Q: The target is a heat shock protein DnaJ domain protein from Nitratifractor.

Target sequence: MDIRKALEILGLPSLVTRREIKERYRQLARRYHPDRDEGDAARMGEINRAYETLMEYVENFRFRFDEEEINRHNPQASLNDKFKM

Starting antibody Fv, numbered sequentially along each chain: VH: DVQLQESGPSLVKPSQTLSLTCSVTGDSVTDNWWSWIRKFPGNRLEYMGYVDDAGIPYYNPSLKSRISITRDTSKNQYYLDLNSVTTEDTATYYCANLFATYWGQGTLVTVSA VL: DIVLTQSPATLSVTPGNSVSLSCRASQSVYDSLHWYQQKSHESPRLLIKYVSDRVSGIPSRFSGSGSGTDFTLSINSVETEDFGMYFCQQRLGGLSTFGGGTKLEIK

Predicted starting complex, target first:
Amino acid sequence: MDIRKALEILGLPSLVTRREIKERYRQLARRYHPDRDEGDAARMGEINRAYETLMEYVENFRFRFDEEEINRHNPQASLNDKFKM
Amino acid sequence: DVQLQESGPSLVKPSQTLSLTCSVTGDSVTDNWWSWIRKFPGNRLEYMGYVDDAGIPYYNPSLKSRISITRDTSKNQYYLDLNSVTTEDTATYYCANLFATYWGQGTLVTVSA
Amino acid sequence: DIVLTQSPATLSVTPGNSVSLSCRASQSVYDSLHWYQQKSHESPRLLIKYVSDRVSGIPSRFSGSGSGTDFTLSINSVETEDFGMYFCQQRLGGLSTFGGGTKLEIK
């Protein structure tokens, strides 16, 4: 499934944590579970596939820990921080 | 990584309660939905039920009056209790996550007099 | 309940040949149809999810197709390690159901 569609199905923004994906899935799964008044097997099937699509992406994502990436997240507090008054 | 391990008796007498434990490592029992699945002699698989992340169980209608799935979050375990067993309950019992992407090794439980 | 009927019950094949395993649902399961392999003394292993999505690490000789009620697992150039049981599963209902299985054995 396309990641953009998976986000749309779960109603998630493009910037989201792994924990937020899991929490949104649990909310939807409880709501659309077939044993509930609002149950919908087709909808639940879409939700399950969307969730698995996002989790596979997240769990297999390769984070960069090279110097370029480290410096981007900790842009050297300027040399001025060493000499601040 | 997630590992699931079943434990409990391998022999249960008819009319007794079959009680099994699944120990979860590599994940929290509150971070997923957890299920029990059994395989009968002759290779038929039956999805018995699951417990959700809030501790609410959902049971196969064919077992509804006899089954209980519970959990203990402090021990990171979840449980199967199957009451009033008969020889037809002889099977290999597996714990698994909701989608059965992770399976325990399985434990054979024989019900005989 | 959604019943999954697998055929044939047993399939004998010479290694190197290709085979197809059938799974038919009593009502539409849309694309929520998944395939497992179980070898002797092992737990089931997920091969293919959502009809055709091969799980990471599963050899490319395994493929799935179908839609609605009629699904196929294909194995191109069967290898000796492929012998064992194969199950289909649906995940639409509140609880999953499994097919009765197909045993793949050496001819």
């Amino acid at each position: 499934m396309d990641i953009r569609k998976a986000l749309e199905i779960l109603g998630l923004p493009s910037l989201v944590t792994r924990r937020e994906i899991k929490e949104r899935y649990r909310q939807l799964a409880r709501r659309y579970h077939p044993d509930r008044d609002e149950g919908d097997a087709a909808r639940m099937g879409e939700i399950n596939r969307a969730y698995e699509t996002l989790m596979e992406y997240v769990e297999n994502f390769r984070f960069r820990f090279d110097e370029e990436e480290i410096n981007r997240h900790n842009p050297q507090a300027s040399l001025n921080d060493k000499f601040k008054m | 990584d997630v590992q699931l391990q079943e434990s409990g008796p391998s022999l249960v007498k008819p009319s007794q309660t079959l009680s099994l434990t699944c120990s979860v490592t590599g994940d929290s029992v509150t971070d997923n939905w957890w299920s029990w699945i059994r395989k009968f002699p002759g290779n038929r698989l039956e999805y018995m039920g699951y417990v959700d992340d809030a501790g609410i169980p959902y049971y196969n209608p064919s077992l509804k009056s006899r089954i209980s799935i519970t959990r203990d979050t402090s021990k990171n375990q979840y449980y199967l209790d199957l009451n009033s067993v008969t020889t037809e309950d002889t099977a290999t019992y597996y714990c698994a996550n909701l989608f059965a992407t992770y399976w325990g090794q399985g434990t054979l439980v024989t019900v005989s007099a | 309940d959604i019943v999954l009927t697998q055929s044939p019950a047993t399939l004998s094949v010479t290694p190197g040949n290709s085979v197809s395993l059938s799974c038919r649902a009593s009502q539409s399961v849309y694309d929520s149809l998944h395939w497992y392999q179980q070898k002797s003394h092992e737990s089931p292993r997920l091969l293919i999810k959502y009809v055709s999505d091969r799980v990471s690490g599963i050899p490319s000789r395994f493929s799935g197709s179908g839609s609605g009620t009629d699904f196929t697992l294909s194995i191109n150039s069967v290898e000796t390690e492929d012998f064992g049981m194969y199950f289909c599963q649906q995940r639409l209902g509140g609880l999953s159901t499994f097919g009765g299985g197909t045993k793949l054995e050496i001819k």

A: Every structure and binding effect here is calculated, and none is measured.

Q: What comes of heavy-chain D31E with light-chain L92A?

A: Predicted affinity is about the same, so the start remains the running best. The start has no reliable placement on the target, but here heavy-chain E31 in CDR-H1 forms salt bridges with target R18 and K22, plus a backbone hydrogen bond to K22. Light-chain A92 in CDR-L3 only grazes the target.

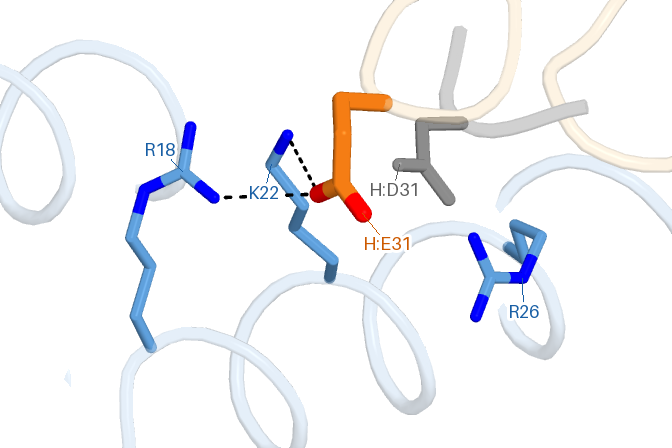
Heavy-chain D31E near target R18, K22 and R26, with the old side chain gray, the new one orange and target residues blue. Each close-up shows one of several predicted models, with close polar atoms joined by dashes; the description keeps to bonds found in a majority of the models.

Q: And heavy-chain D52E with light-chain L92F?

A: This design scores below the start. The swaps lengthen a CDR-H2 acid and enlarge a CDR-L3 side chain, but neither design docks convincingly, so contacts offer no explanation.

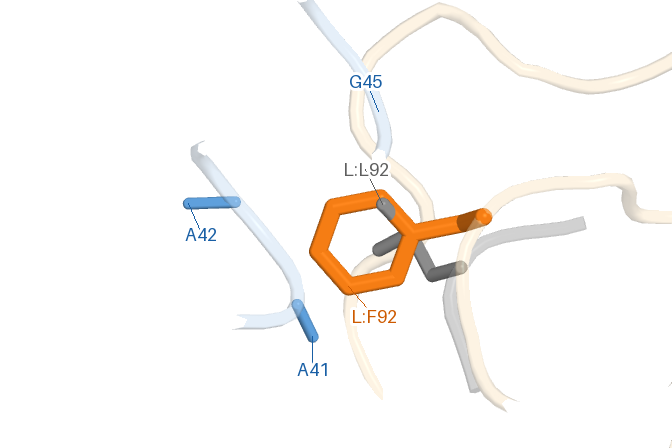
Light-chain L92F beside target A41, A42 and G45.

Q: How about heavy-chain T30A with light-chain G93A?

A: The calculation disfavors the pair. CDR-H1 loses a hydroxyl and CDR-L3 a flexible glycine, though with the placement still uncertain the cause is unknown.

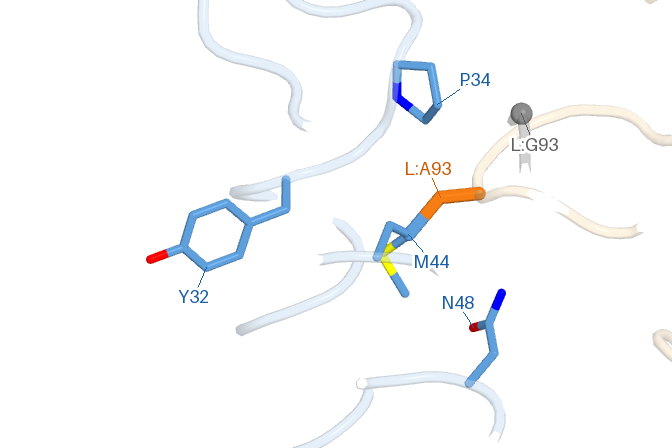
Light-chain G93A with target Y32, P34, M44 and N48, the old binder overlaid on the new pose.

Q: What do heavy-chain L98Y and light-chain D31E do?

A: Predicted affinity is higher, and this becomes the running best. A credible pose appears, with light-chain E31 in CDR-L1 forming a salt bridge to target R49, while heavy-chain Y98 in CDR-H3 just brushes target Y25. Glutamate's extra reach may suit the arginine, but either swap could be responsible.

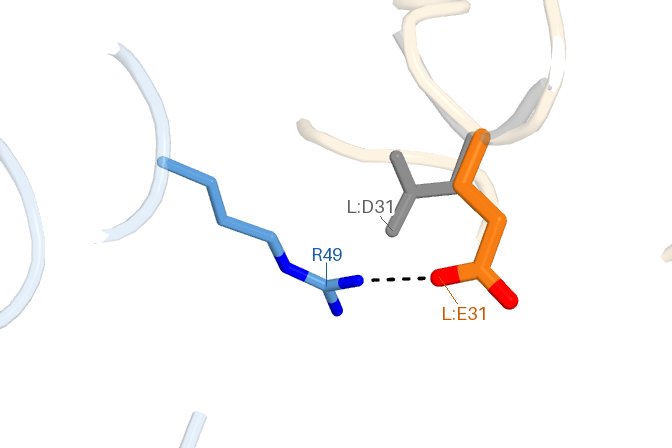
Light-chain D31E with target R49.

Q: What about heavy-chain Y50W, D53N and Y58H, all in CDR-H2?

A: They are expected to hurt badly, and the pose becomes unreliable. In the running best, heavy-chain Y50 lies against target H33 and hydrogen-bonds to it. Heavy-chain D53 pairs with target R26 and R30, and heavy-chain Y58 rests on target D35 and hydrogen-bonds to R36. Both hydroxyls and the charge go at once, so no single loss can be blamed.

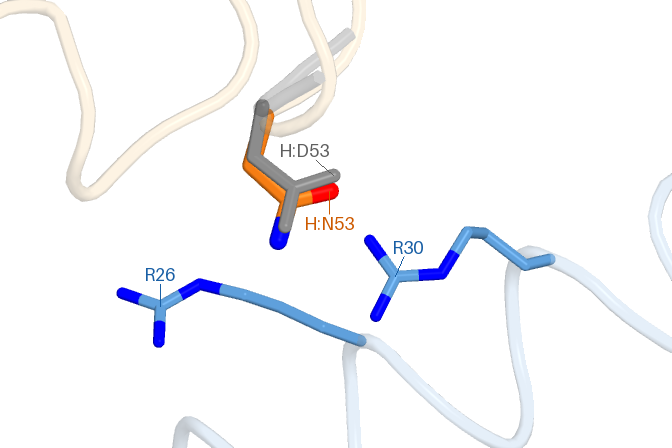
Heavy-chain D53N with target R26 and R30, the variant overlaid on the earlier design's pose.

Q: How does heavy-chain Y98A with light-chain Y50I fare?

A: It scores far below the running best, with no dependable pose. Heavy-chain Y98 makes little contact, whereas light-chain Y50 in CDR-L2 lies along target R49 and hydrogen-bonds to its backbone and to target E52. Isoleucine has neither the flat ring nor the hydroxyl, which may be the greater loss.

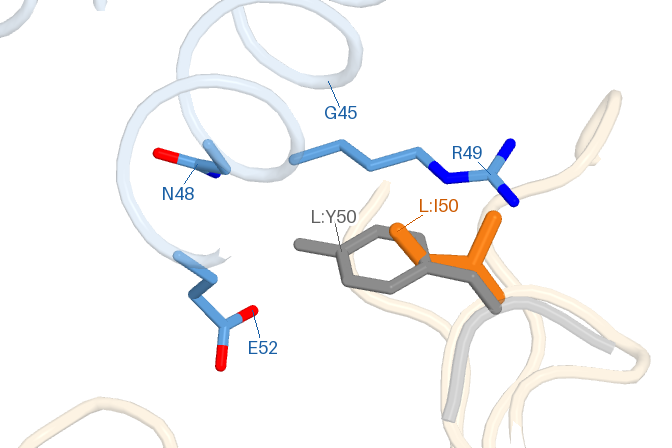
Light-chain Y50I among target G45, N48, R49 and E52, the variant overlaid on the earlier design's pose.

Q: And light-chain Y30K with Y50M?

A: Predicted affinity is much lower, and the docking is again uncertain. Lysine replaces a CDR-L1 ring that rests on target A42, and methionine cannot reproduce the tyrosine's hydrogen bonds to target R49 and E52. Flexible chains may be poor substitutes for rings against this helix.

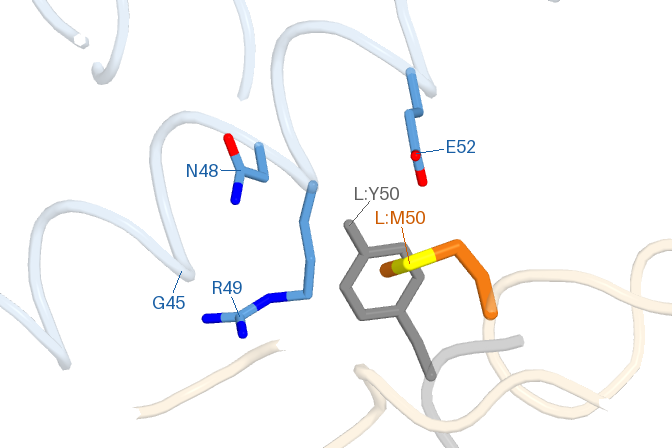
Light-chain Y50M near target G45, N48, R49 and E52.

Q: What happens with heavy-chain N32D and light-chain L92G?

A: The calculation strongly favors them, giving a new running best. Oddly, both positions lose contact: heavy-chain D32 gives up the asparagine's faint touch on target K22, and light-chain G92 only skims target P34 and A41, where leucine pressed on A41. Light-chain Y30 now reaches target A41, and light-chain Y50 settles against target N48 while losing its bond to the R49 backbone. Removing bulk may let the light chain reseat, or the added acid may suit the nearby basic residues.

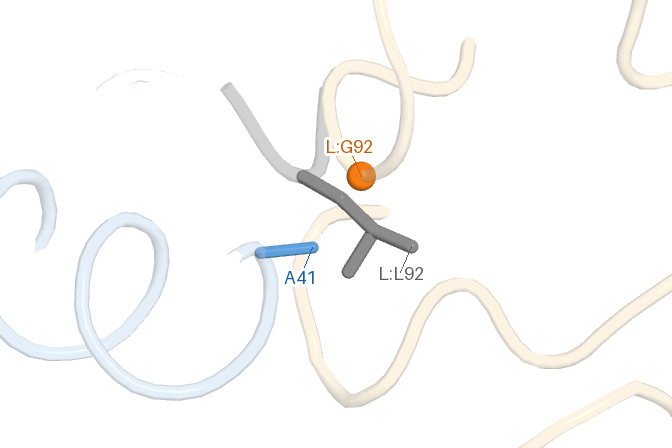
Light-chain L92G beside target A41.

Q: What of heavy-chain W33I and D53E with light-chain Y30W?

A: This set is predicted to destabilize the complex severely, and no trustworthy pose remains. In the running best, heavy-chain W33 covers target Y25 and A29, heavy-chain D53 pairs with target R26, and light-chain Y30 covers target A41 and A42. Isoleucine may leave a gap, or the larger residues may crowd the interface.

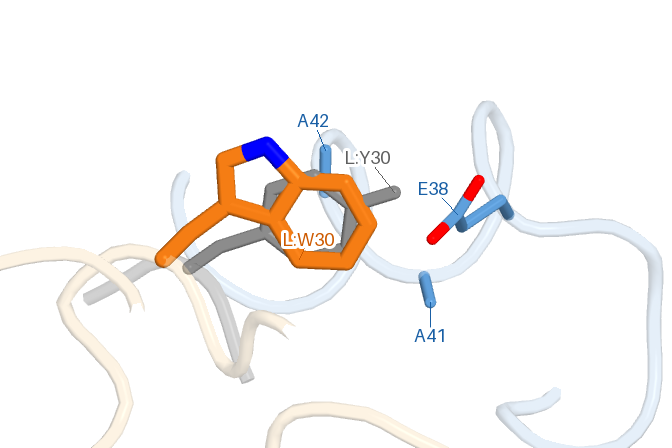
Light-chain Y30W near target E38, A41 and A42.

Q: How do heavy-chain D31E and D53W with light-chain G94V compare?

A: They are expected to help, and all three carry forward into the running best. Heavy-chain E31 keeps the backbone bond to target K22 and trades a salt bridge with R18 for bridges with K22 and R26. Heavy-chain W53 gives up the aspartate's bridge to target R26 but spreads across R26, A29 and R30, as a broad ring can over arginine side chains. Light-chain V94, like the glycine, scarcely meets the target.

Elsewhere, heavy-chain T30 gains a backbone hydrogen bond with target R26, heavy-chain W33 reaches target H33, and heavy-chain F99 reaches target Y25. Heavy-chain D31E brought no gain in the first design, so context or its companions probably matter.

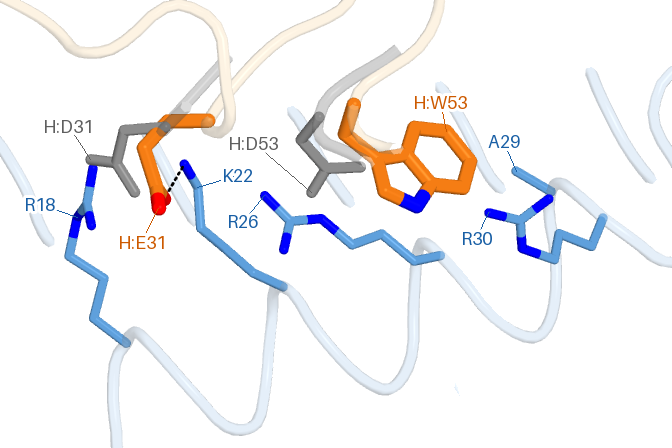
Heavy-chain D31E and D53W with target R18, K22, R26, A29 and R30.

Q: What about light-chain D53E with G93F?

A: Predicted affinity falls sharply. Light-chain E53 in CDR-L2 keeps the salt bridge to target R49, and light-chain F93 gains contact with target A41. Despite other new contacts, heavy-chain D52 loses its bridge to target R36, and heavy-chain Y98 its hydrogen bond to target H33. The bulk in CDR-L3 may shift the whole interface.

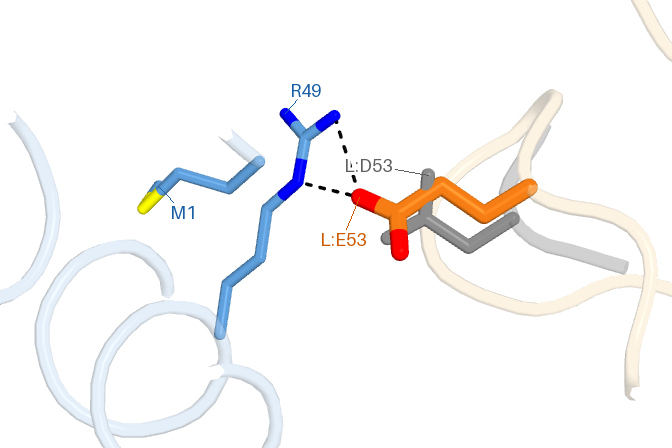
Light-chain D53E with target M1 and R49.

Q: And heavy-chain T30M with Y58F?

A: The design scores level with the running best, which stays. Heavy-chain M30 loses the backbone bond to target R26, while heavy-chain F58 rests on target D35 as tyrosine does, suggesting that hydroxyl is dispensable. Light-chain V94 gains contact with target P34, and heavy-chain D52 loses its bridge to target R36.

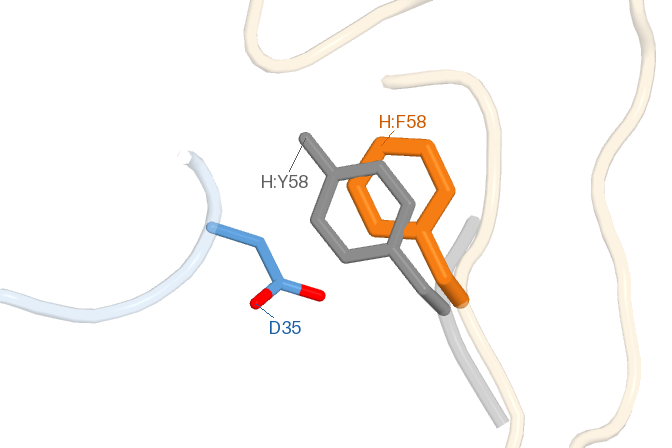
Heavy-chain Y58F against target D35.

Q: What do heavy-chain Y58R and light-chain Y30L do?

A: They are disfavored by the calculation. Heavy-chain R58 adds a salt bridge to target D35, but light-chain L30 keeps only target A42, losing A41. Heavy-chain W33, Y98 and F99 also lose contacts with target A29, H33 and Y25, respectively. The new charge pair apparently cannot offset the looser fit.

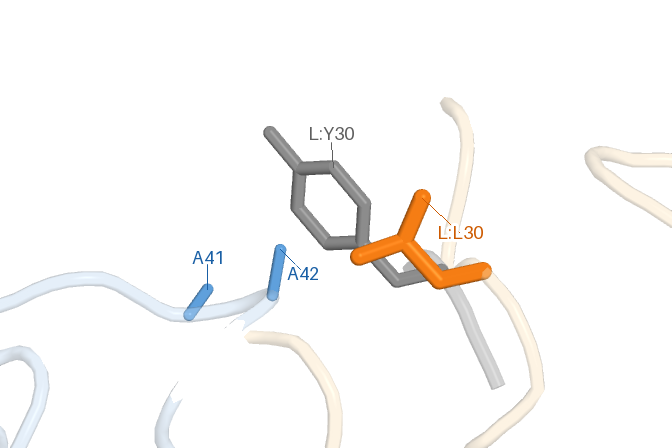
Light-chain Y30L beside target A41 and A42.

Q: How about light-chain Y30F with V94T?

A: Predicted affinity is lower. Light-chain F30 still covers target A41 and A42, light-chain T94 stays at the fringe of target P34 and D35, and light-chain K49 even gains a bridge to target E56. The contacts do not explain the drop.

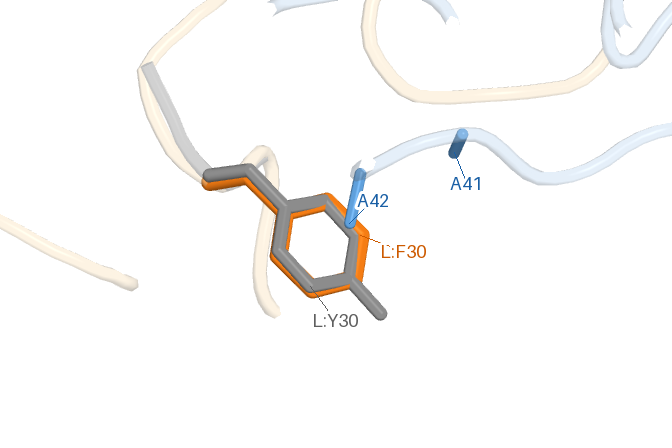
Light-chain Y30F beside target A41 and A42.

Q: And light-chain Y30H with G93D?

A: The pair is expected to hurt. The histidine keeps contact with target A41 and A42, and the aspartate only grazes target P34. As in the design containing light-chain G93F, heavy-chain Y50 and Y58 gain contact with target H33, while heavy-chain D52 loses target R36 and heavy-chain Y98 loses target H33. The repeated shift hints that light-chain position 93 has little room for a side chain.

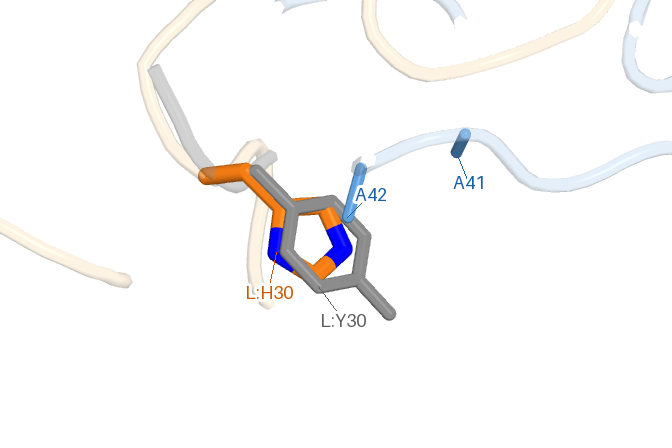
Light-chain Y30H beside target A41 and A42.

Q: What comes of heavy-chain D52E and Y98W with light-chain G92T?

A: It scores below the running best. Heavy-chain E52 loses the aspartate's salt bridges to target R30 and R36, so the right charge seems insufficient without the right length. Heavy-chain W98 trades the hydrogen bond with target H33 for contact with N48. Light-chain T92, like glycine, hardly reaches target A41.

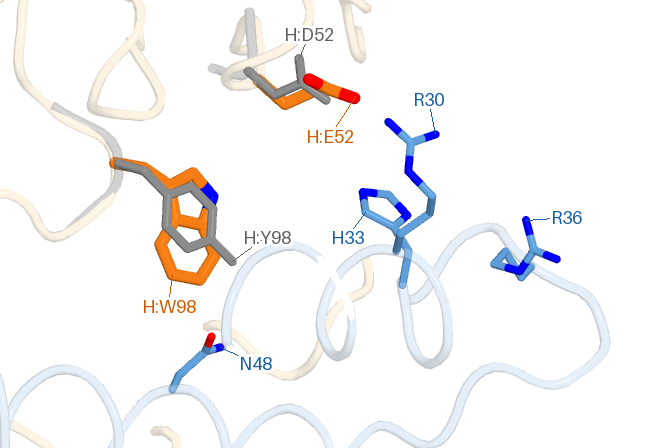
Heavy-chain Y98W and D52E with target R30, H33, R36 and N48.

Q: What about heavy-chain Y50W with light-chain L95I?

A: The calculation strongly disfavors it. Heavy-chain W50 leans on target H33 but lacks the tyrosine's hydrogen bond to D35, and light-chain I95 in CDR-L3 loses a faint contact with target D35. Heavy-chain W53 also slips off target A29, and light-chain Y50 loses its bond to the target N48 backbone. The larger ring may wedge the partners out of register.

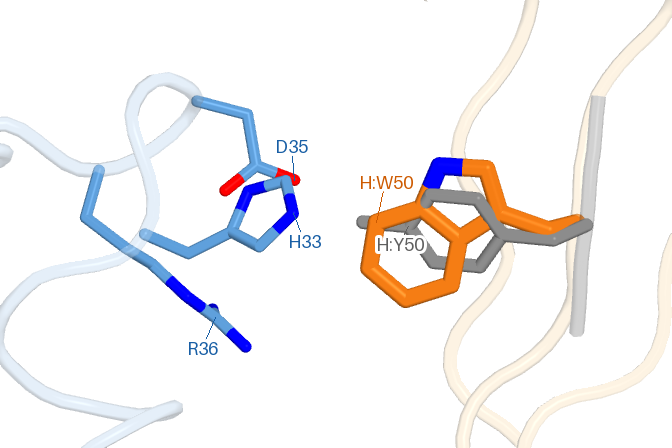
Heavy-chain Y50W near target H33, D35 and R36.

Q: And light-chain E31S with Y50K?

A: These are predicted to destabilize the complex greatly, and the binder adopts a different pose. Serine gives up the salt bridge to target R49 and contact with G45 and E46, merely brushing M1. Lysine touches target E52 and pairs with E56, but loses the tyrosine's hydrogen bonds and its contact with target N48 and R49. Together the swaps seem to remove the light chain's main anchor.

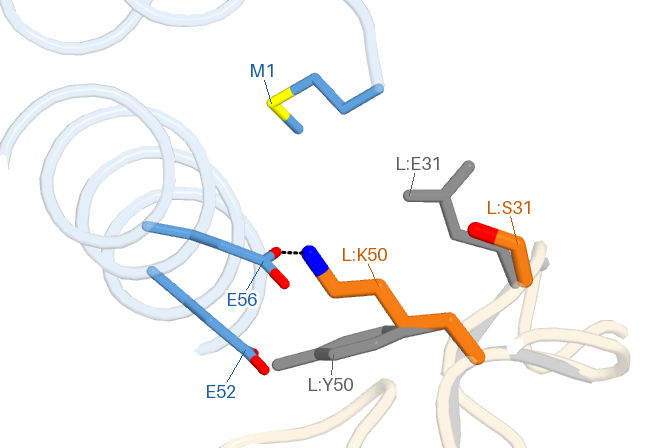
Light-chain Y50K and E31S with target M1, E52 and E56, the old binder overlaid on the new pose.

Q: Which design is best overall?

A: The tenth, which scores far above the start, with a moderately confident predicted interface. It carries heavy-chain D31E, N32D, D53W and L98Y, and light-chain D31E, L92G and G94V.

Final sequence: VH: DVQLQESGPSLVKPSQTLSLTCSVTGDSVTEDWWSWIRKFPGNRLEYMGYVDWAGIPYYNPSLKSRISITRDTSKNQYYLDLNSVTTEDTATYYCANYFATYWGQGTLVTVSA VL: DIVLTQSPATLSVTPGNSVSLSCRASQSVYESLHWYQQKSHESPRLLIKYVSDRVSGIPSRFSGSGSGTDFTLSINSVETEDFGMYFCQQRGGVLSTFGGGTKLEIK

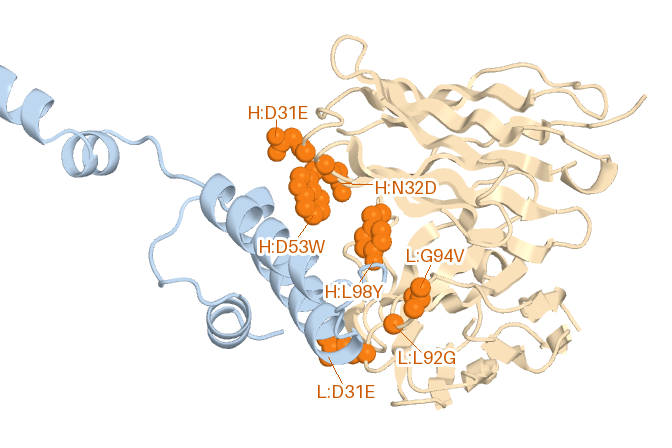
The whole final complex, with the target pale blue, the binder pale orange and side chains that differ from the start as orange spheres.

Q: What does this target want from a binder?

A: The predictions favor acids facing its basic residues: heavy-chain E31 for target K22 and R26, a short heavy-chain D52 for target R30 and R36, and light-chain E31 and D53 for target R49. Light-chain K49, in the framework, complements target E52.

They also favor rings against its helices. Heavy-chain W33 and W53 cover the face from target Y25 to H33, heavy-chain F99 lies against target Y25, N48, Y51 and E52, and light-chain Y30 covers target A41 and A42. Tyrosine supplies hydrogen bonds at light-chain 50, to target N48 and E52, and at heavy-chain 50 and 98, to target D35 and H33. Heavy-chain 58 appears to accept tyrosine or phenylalanine.

The calculations argue against replacing light-chain Y30 or either chain's Y50, lengthening heavy-chain D52, adding bulk at light-chain G92 and G93, or trading a well-seated ring for a new salt bridge. Because the swaps come in groups, each of these preferences remains an inference.